The target was a pre-mRNA-splicing factor SPF27 family protein from Alkalimarinus.

Target sequence: MTTLHDELKSVSDAIKQQRDEINLQLHLAKGEVKDDLEDLEEKWRQLMDKMSEISQEAESAGRDILESAKELGTQIKEGYERIKAKI

Starting nanobody, numbered sequentially along the chain: QVQLAESGGGLVQPGGSLRLSCSASGGTDDIIRMGWYRQAPGKQRELVASIRARRSPKTNYADSVKGRFTISRDNVEKRVYLEMNNLKPEDTAVYYCNAWGYFRDYWGQGTQVTVSS

Computed backbone of the complex, before any changes:
């Protein structure tokens, strides 16, 4: 069953779009904004790890991974919105 | 553009030690984490160890190498090292240096580590 992987991929694709938008403005990022971006990049790695993990799990465990990933995705989205306000 | 160069691989007997080195050049100011991945024949590439390149060092290790491998960094030279001790045949793999920058990854060409009698 790859439906859970597809759901997680949908979450990550939406965030990747935001990452790409911020990347275009990276040259404007200074000091604390760069530290914030580093922290968000660490969360992005965690999200990518969950995508790899979910494809190897039974459905019930995969559902837990997906719910964890959706929460992480919300944190990343909110972080990018805060950064947009600072640039 | 970041370029990564690995060195230190080779053939070693079980129980032996190797030290891998990776240097980064080019636009290195945006690198936030460096580390090592490995790929054994017939297996997927896996994280071995990583270390934060900006701010205080924070390390991460695969369970299979904890206590035997140590990652360290030299921020002035933009280098990372992997000290591999008590090597086992299952550590045989191509080891790739990795650098994670803001929004992008960089990979080295890989260096072969072979543990065999």
């Amino acid at each position: 069953m790859t439906t859970l992987h597809d759901e997680l991929k949908s979450v990550s694709d939406a965030i990747k779009q935001q990452r790409d938008e911020i990347n275009l403005q990276l040259h404007l990022a200074k000091g604390e904004v760069k530290d914030d971006l580093e922290d968000l990049e660490e969360k992005w790695r965690q999200l990518m790890d969950k995508m790899s993990e979910i494809s190897q799990e039974a459905e019930s465990a995969g559902r837990d991974i997906l719910e964890s990933a959706k929460e992480l995705g919300t944190q990343i989205k909110e972080g990018y919105e805060r950064i947009k306000a600072k640039i | 553009q970041v370029q990564l160069a690995e060195s230190g691989g080779g053939l070693v007997q079980p129980g032996g030690s190797l030290r891998l080195s990776c240097s980064a050049s080019g636009g290195t100011d945006d690198i936030i984490r460096m580390g090592w991945y490995r790929q054994a024949p017939g297996k997927q590439r896996e994280l071995v160890a990583s270390i934060r390149a900006r701010r205080s060092p924070k390390t991460n290790y695969a369970d299979s190498v904890k206590g035997r491998f140590t990652i360290s960094r030299d921020n002035v030279e933009k280098r990372v090292y992997l000290e591999m001790n008590n090597l086992k045949p299952e550590d045989t793999a191509v080891y790739y240096c990795n650098a994670w920058g803001y929004f992008r990854d960089y990979w080295g060409q890989g260096t072969q580590v072979t543990v065999s009698s």

All structures and outcomes below were computed, and none was tested by experiment.

The first step, D30V/R52H/R54H/W100S, ranked lower than the starting nanobody, which remained the reference. Binder D30 had formed a salt bridge with target K34, and binder R54 with target D35 and E38. Binder W100 had lain against target W44 and R45 and hydrogen-bonded to E41. The variant could not be placed reliably, possibly because these interactions were given up together.

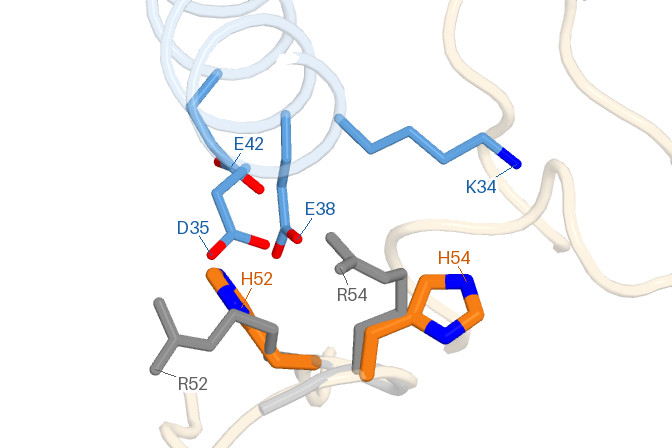
R54H and R52H overlaid on the reference pose near target K34, D35, E38 and E42, with old side chains gray, new ones orange and target residues blue. These views use one predicted model apiece and draw its polar contacts as dashes; the discussion ignores those that don't recur across predictions.

Y102L alone was predicted to bind more weakly. The CDR3 tyrosine had rested against target L26, K34, L37 and E38 and made a hydrogen bond to the K34 backbone. Leucine has neither the ring nor the hydroxyl, which may have mattered in this background, and the binding geometry became uncertain.

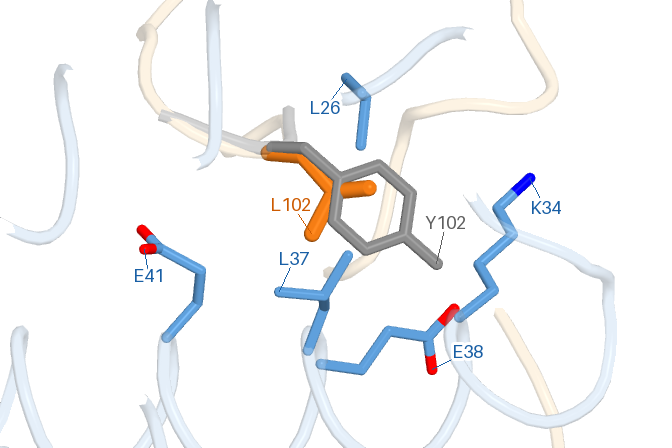
Y102L beside target L26, K34, L37 and E38.

I32F/R33V/Y102L/D105E came out ahead and became the reference. In CDR1, F32 touched target E38 and E41 as isoleucine had. V33 traded a salt bridge with target E42 for simple contact, but also removed a positive charge from beside target R45, plausibly easing repulsion. L102 kept the tyrosine's neighbors without its hydrogen bond, E105 had no stable contact, and framework Y37 gained a hydrogen bond to target D49. Since Y102L had ranked lower alone, the gain apparently depended on the accompanying edits, though none could be singled out.

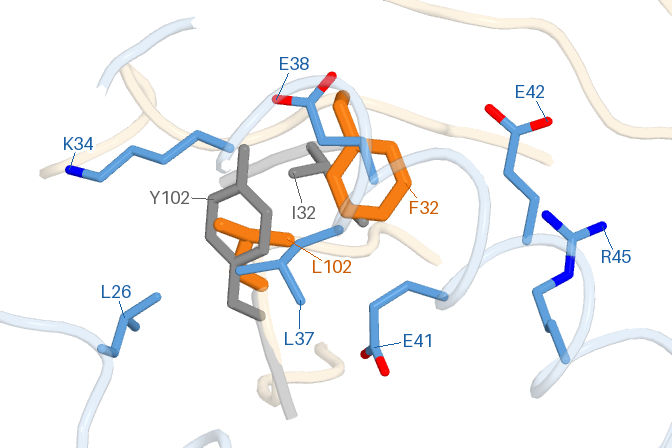
Y102L and I32F with target L26, K34, L37, E38 and E41.

F103Y ranked far lower. The CDR3 phenylalanine had nestled against target R19, I22, N23, L26 and E41, with a backbone hydrogen bond to E41. One added hydroxyl left the complex without a dependable pose, suggesting that this partly nonpolar site had little tolerance for extra length or polarity.

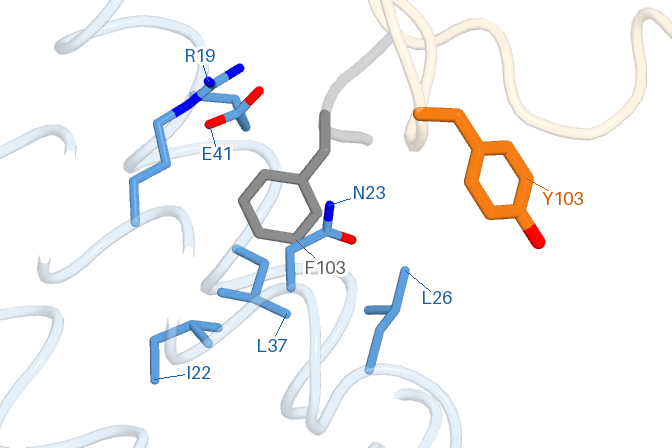
F103Y overlaid on the reference pose among target R19, I22, N23 and L26.

F32G/S50T/R52Y/F103Y was far inferior by the score. Glycine removed the ring that had met target E38 and E41, while threonine altered binder S50, a hydrogen-bond partner of target R45. No trustworthy arrangement emerged, but F103Y alone had already been enough for that, so little could be learned about the other edits.

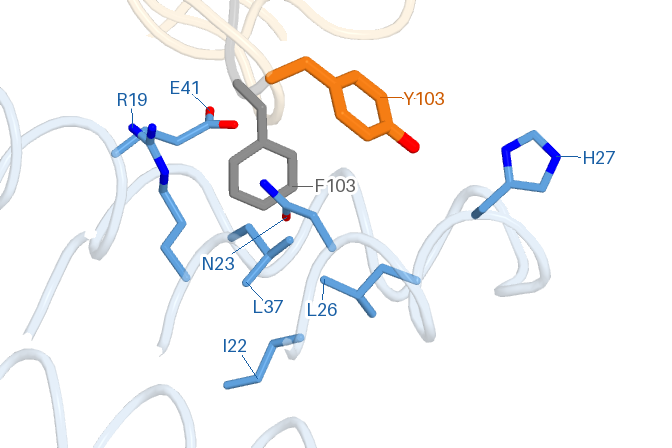
F103Y with target R19, I22, N23, L26 and H27.

With F32L/R55K/W100M/G101S, predicted binding was much weaker. Two aromatic rings at the interface became aliphatic chains. Binder R55, which had formed salt bridges with target E38 and D39, kept its charge but lost the guanidinium group suited to engaging several carboxylate oxygens. The placement was uncertain, and the edits' effects could not be separated.

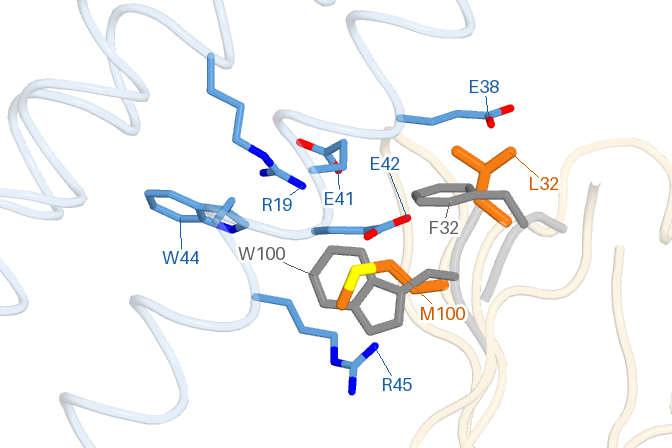
F32L and W100M overlaid on the reference pose near target E38, E41, W44 and R45.

R54S/F103V fell far behind in the prediction. Serine could not reproduce the CDR2 arginine's salt bridges to target D35 and E38, and valine offered much less surface to target I22 and L26 than phenylalanine had. Either change might explain why the variant found no reliable position.

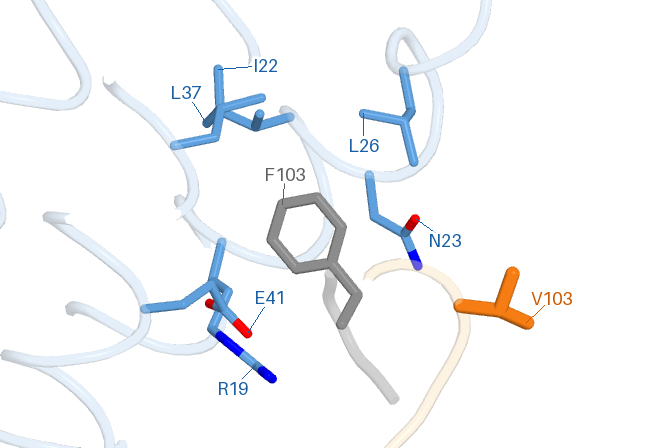
F103V overlaid on the reference pose beside target R19, I22, N23 and L26.

The next step, F32D/R55T, also ranked much lower. Aspartate put a negative charge where the ring had met target E38 and E41, and threonine removed a positive partner of target E38 and D39. The pose was unresolved, but both edits probably worsened the charge match with this acidic surface.

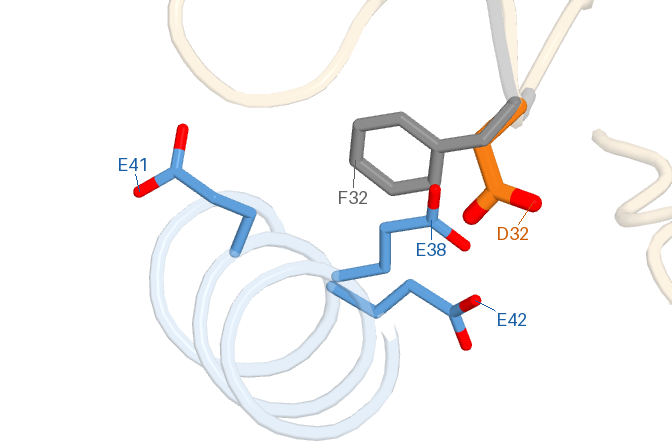
F32D overlaid on the reference pose next to target E38, E41 and E42.

F32Y/V33D/L102E/F103L was predicted to bind far more weakly, with no convincing geometry. Carboxylates replaced binder V33, next to target E42, and binder L102, next to target L26, L37 and E38. Repulsion and lost nonpolar contact were plausible causes, although binder positions 32 and 103 changed as well.

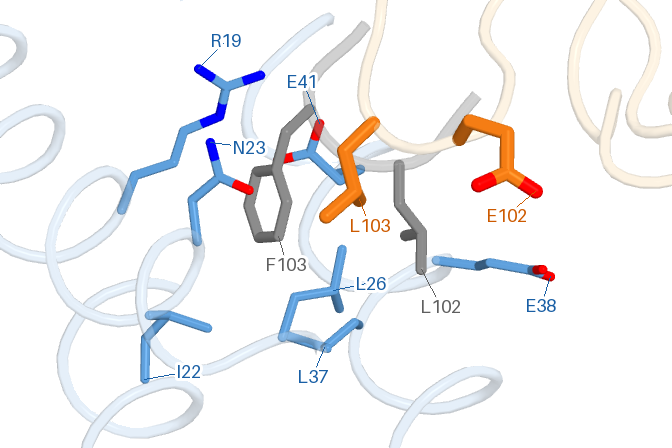
F103L and L102E overlaid on the reference pose near target I22, L26, L37 and E38.

F32V/R52E/L102Y/F103I came out well behind. Smaller branched side chains replaced both interface phenylalanines, and binder R52, which had only grazed target E42, became acidic. Restoring the original tyrosine at binder position 102 did not secure a dependable pose amid these changes.

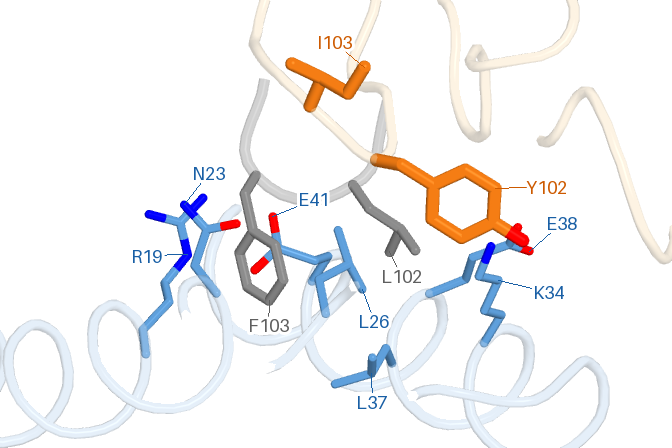
L102Y and F103I overlaid on the reference pose near target N23, L26, K34 and L37.

By the score, F32L/F103K was greatly inferior. Lysine brought a flexible, charged chain to the site where phenylalanine had met target I22, L26 and the positively charged R19. That looked like a poor chemical match, but the complex was too uncertain to confirm it, and F32L may have contributed.

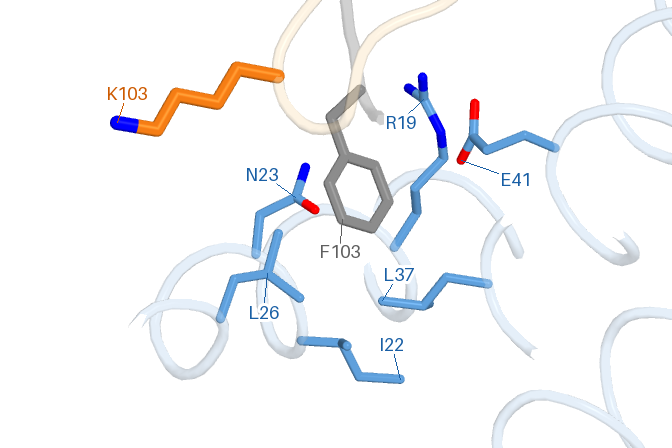
F103K among target R19, I22, N23 and L26.

F103A ranked lower, by less than F103Y had. Alanine retained only a faint contact with target L26, losing those with R19, I22, N23 and E41. The nanobody could still be placed, suggesting that leaving this site empty cost less than occupying it with an ill-fitting ring.

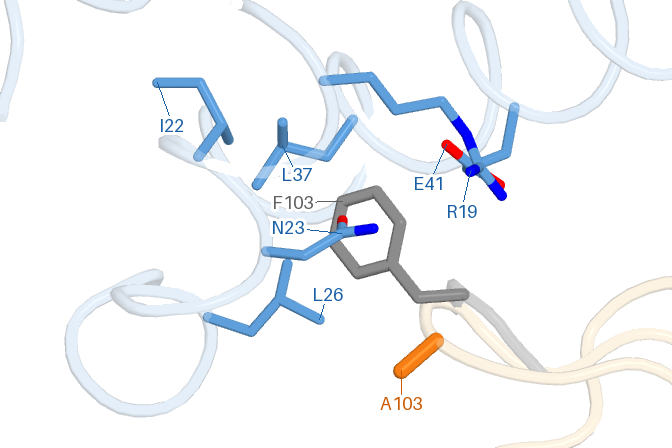
F103A with target R19, I22, N23, L26 and E41.

For F32Y/V33Y/R52S/R104D, the prediction was much weaker binding. Two tyrosines added bulk in CDR1, which had faced target E38, E41 and E42, while two binder arginines with little or no target contact were lost. Crowding or a more negative binder could have been responsible, but the uncertain pose left this open.

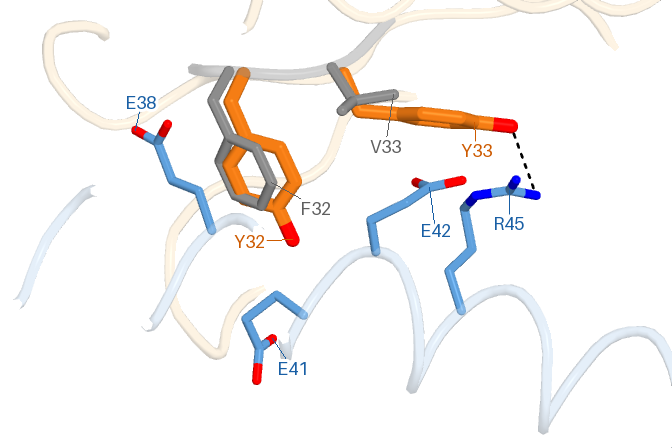
F32Y and V33Y near target E38, E41, E42 and R45.

S50W/R55S/L102M/F103S ranked far below the reference and gave no reliable complex. A bulky indole replaced the serine that had hydrogen-bonded to target R45. The new serines gave up the salt bridges of binder R55 and the ring of binder F103, so several contact regions were probably disturbed at once.

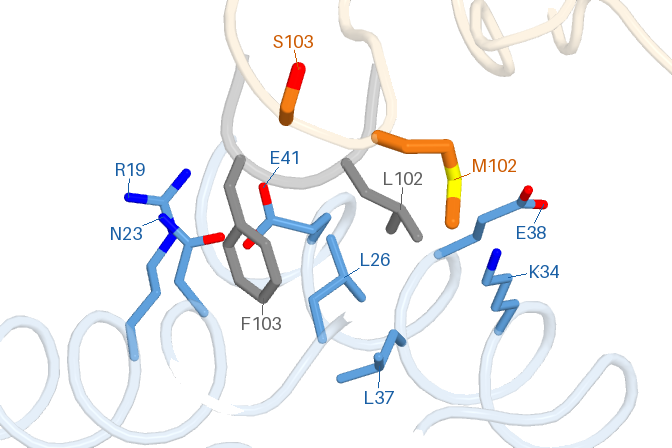
L102M and F103S overlaid on the reference pose near target R19, N23, L26 and L37.

F32L/R55N/L102Y/F103W likewise came out far behind, its placement unclear. Asparagine lacked the charge that had paired with target E38 and D39, and larger rings replaced both CDR3 residues touching target L26. Tryptophan may have been too big for binder position 103, but it was not tested alone.

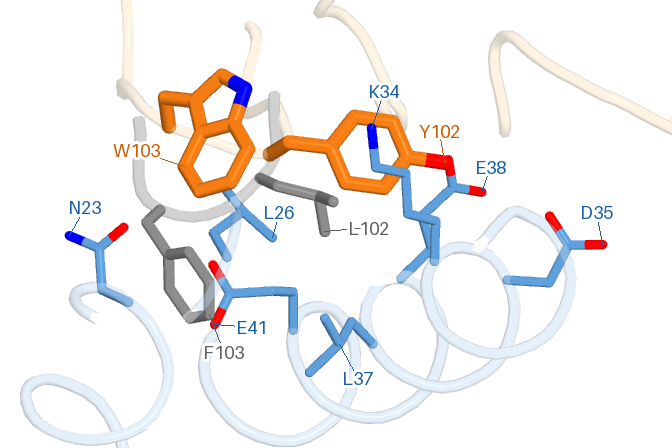
F103W and L102Y overlaid on the reference pose near target N23, L26, K34 and L37.

A53L/G101E was superior by the score and was carried forward as the reference. Binder position 53 in CDR2 had no lasting target contact before or after, and position 101 in CDR3 merely brushed target E41 in both designs. The contacts did not explain the gain.

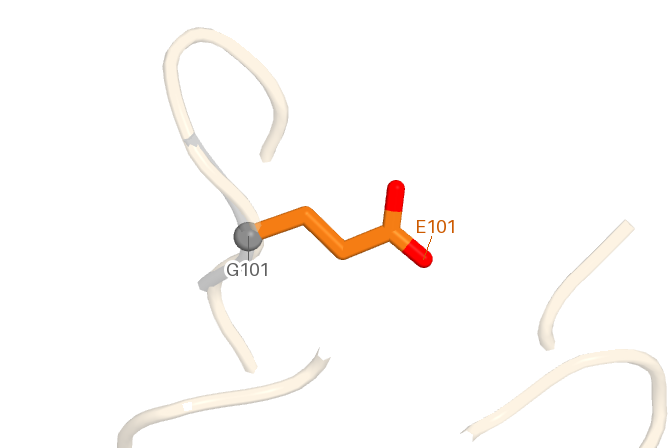
G101E, with no target residue close enough to be drawn.

W100G was predicted to bind more tightly and became the reference. The CDR3 tryptophan had lain against target W44 and R45, whereas glycine hardly reached R45. Binder V33 shifted its contact from target E42 to R45, binder K58 gained a salt bridge with E42, and binder N98 gained a hydrogen bond to R45. Binder S50 lost its hydrogen bond to that arginine, and F103 no longer pressed against target E41, though its backbone bond remained. Removing the indole appeared to let the surrounding residues settle into a more favorable arrangement.

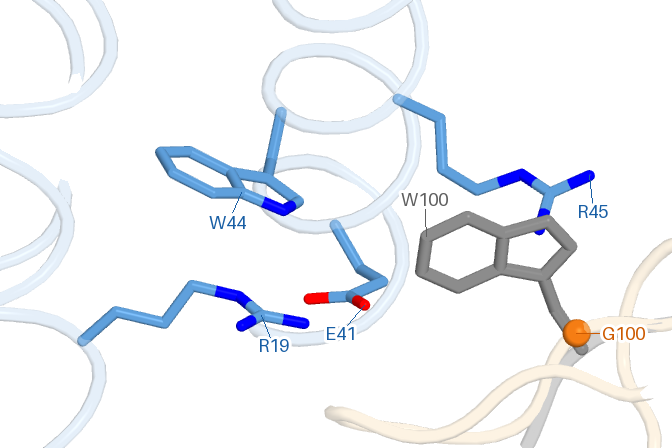
W100G beside target R19, E41, W44 and R45.

The best design combined I32F/R33V/A53L/W100G/G101E/Y102L/D105E. It ranked far higher than the start and had a confidently predicted interface.

Final sequence: QVQLAESGGGLVQPGGSLRLSCSASGGTDDIFVMGWYRQAPGKQRELVASIRLRRSPKTNYADSVKGRFTISRDNVEKRVYLEMNNLKPEDTAVYYCNAGELFREYWGQGTQVTVSS

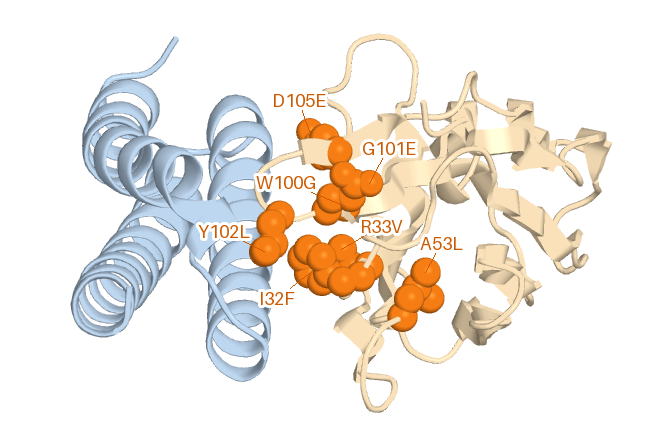
The final complex, with the target pale blue, the binder pale orange and side chains that differ from the start as orange spheres.

On this helical target, the predictions favored nonpolar CDR3 side chains over the patch formed by target I22, L26 and L37. Phenylalanine at binder position 103 had the clearest support, since both tyrosine and alanine ranked lower as single edits. Leucine served beside it at 102, but only with accompanying edits. The target's acidic stretch was matched by positive CDR2 residues: R54 with target D35 and E38, R55 with E38 and D39, R52 with D39, and K58 with E42. Binder F32 covered target E38 and E41. Support for these CDR1 and CDR2 positions came from contacts and combined edits only.

Around target R45, the favored design had a small neutral side chain at binder position 33, glycine instead of tryptophan at 100, a hydrogen bond from N98 and a salt bridge from E105. Framework residues extended the interface, with binder Y37 hydrogen-bonded to target D49, and binder Q44 and R45 forming backbone hydrogen bonds with target Q56 and S52, respectively. The predictions argued most directly against replacing binder F103 or keeping tryptophan at 100. More tentatively, they favored avoiding the loss of the CDR2 arginines and the addition of carboxylates at binder positions 32, 33 and 102, which faced the target's acidic residues.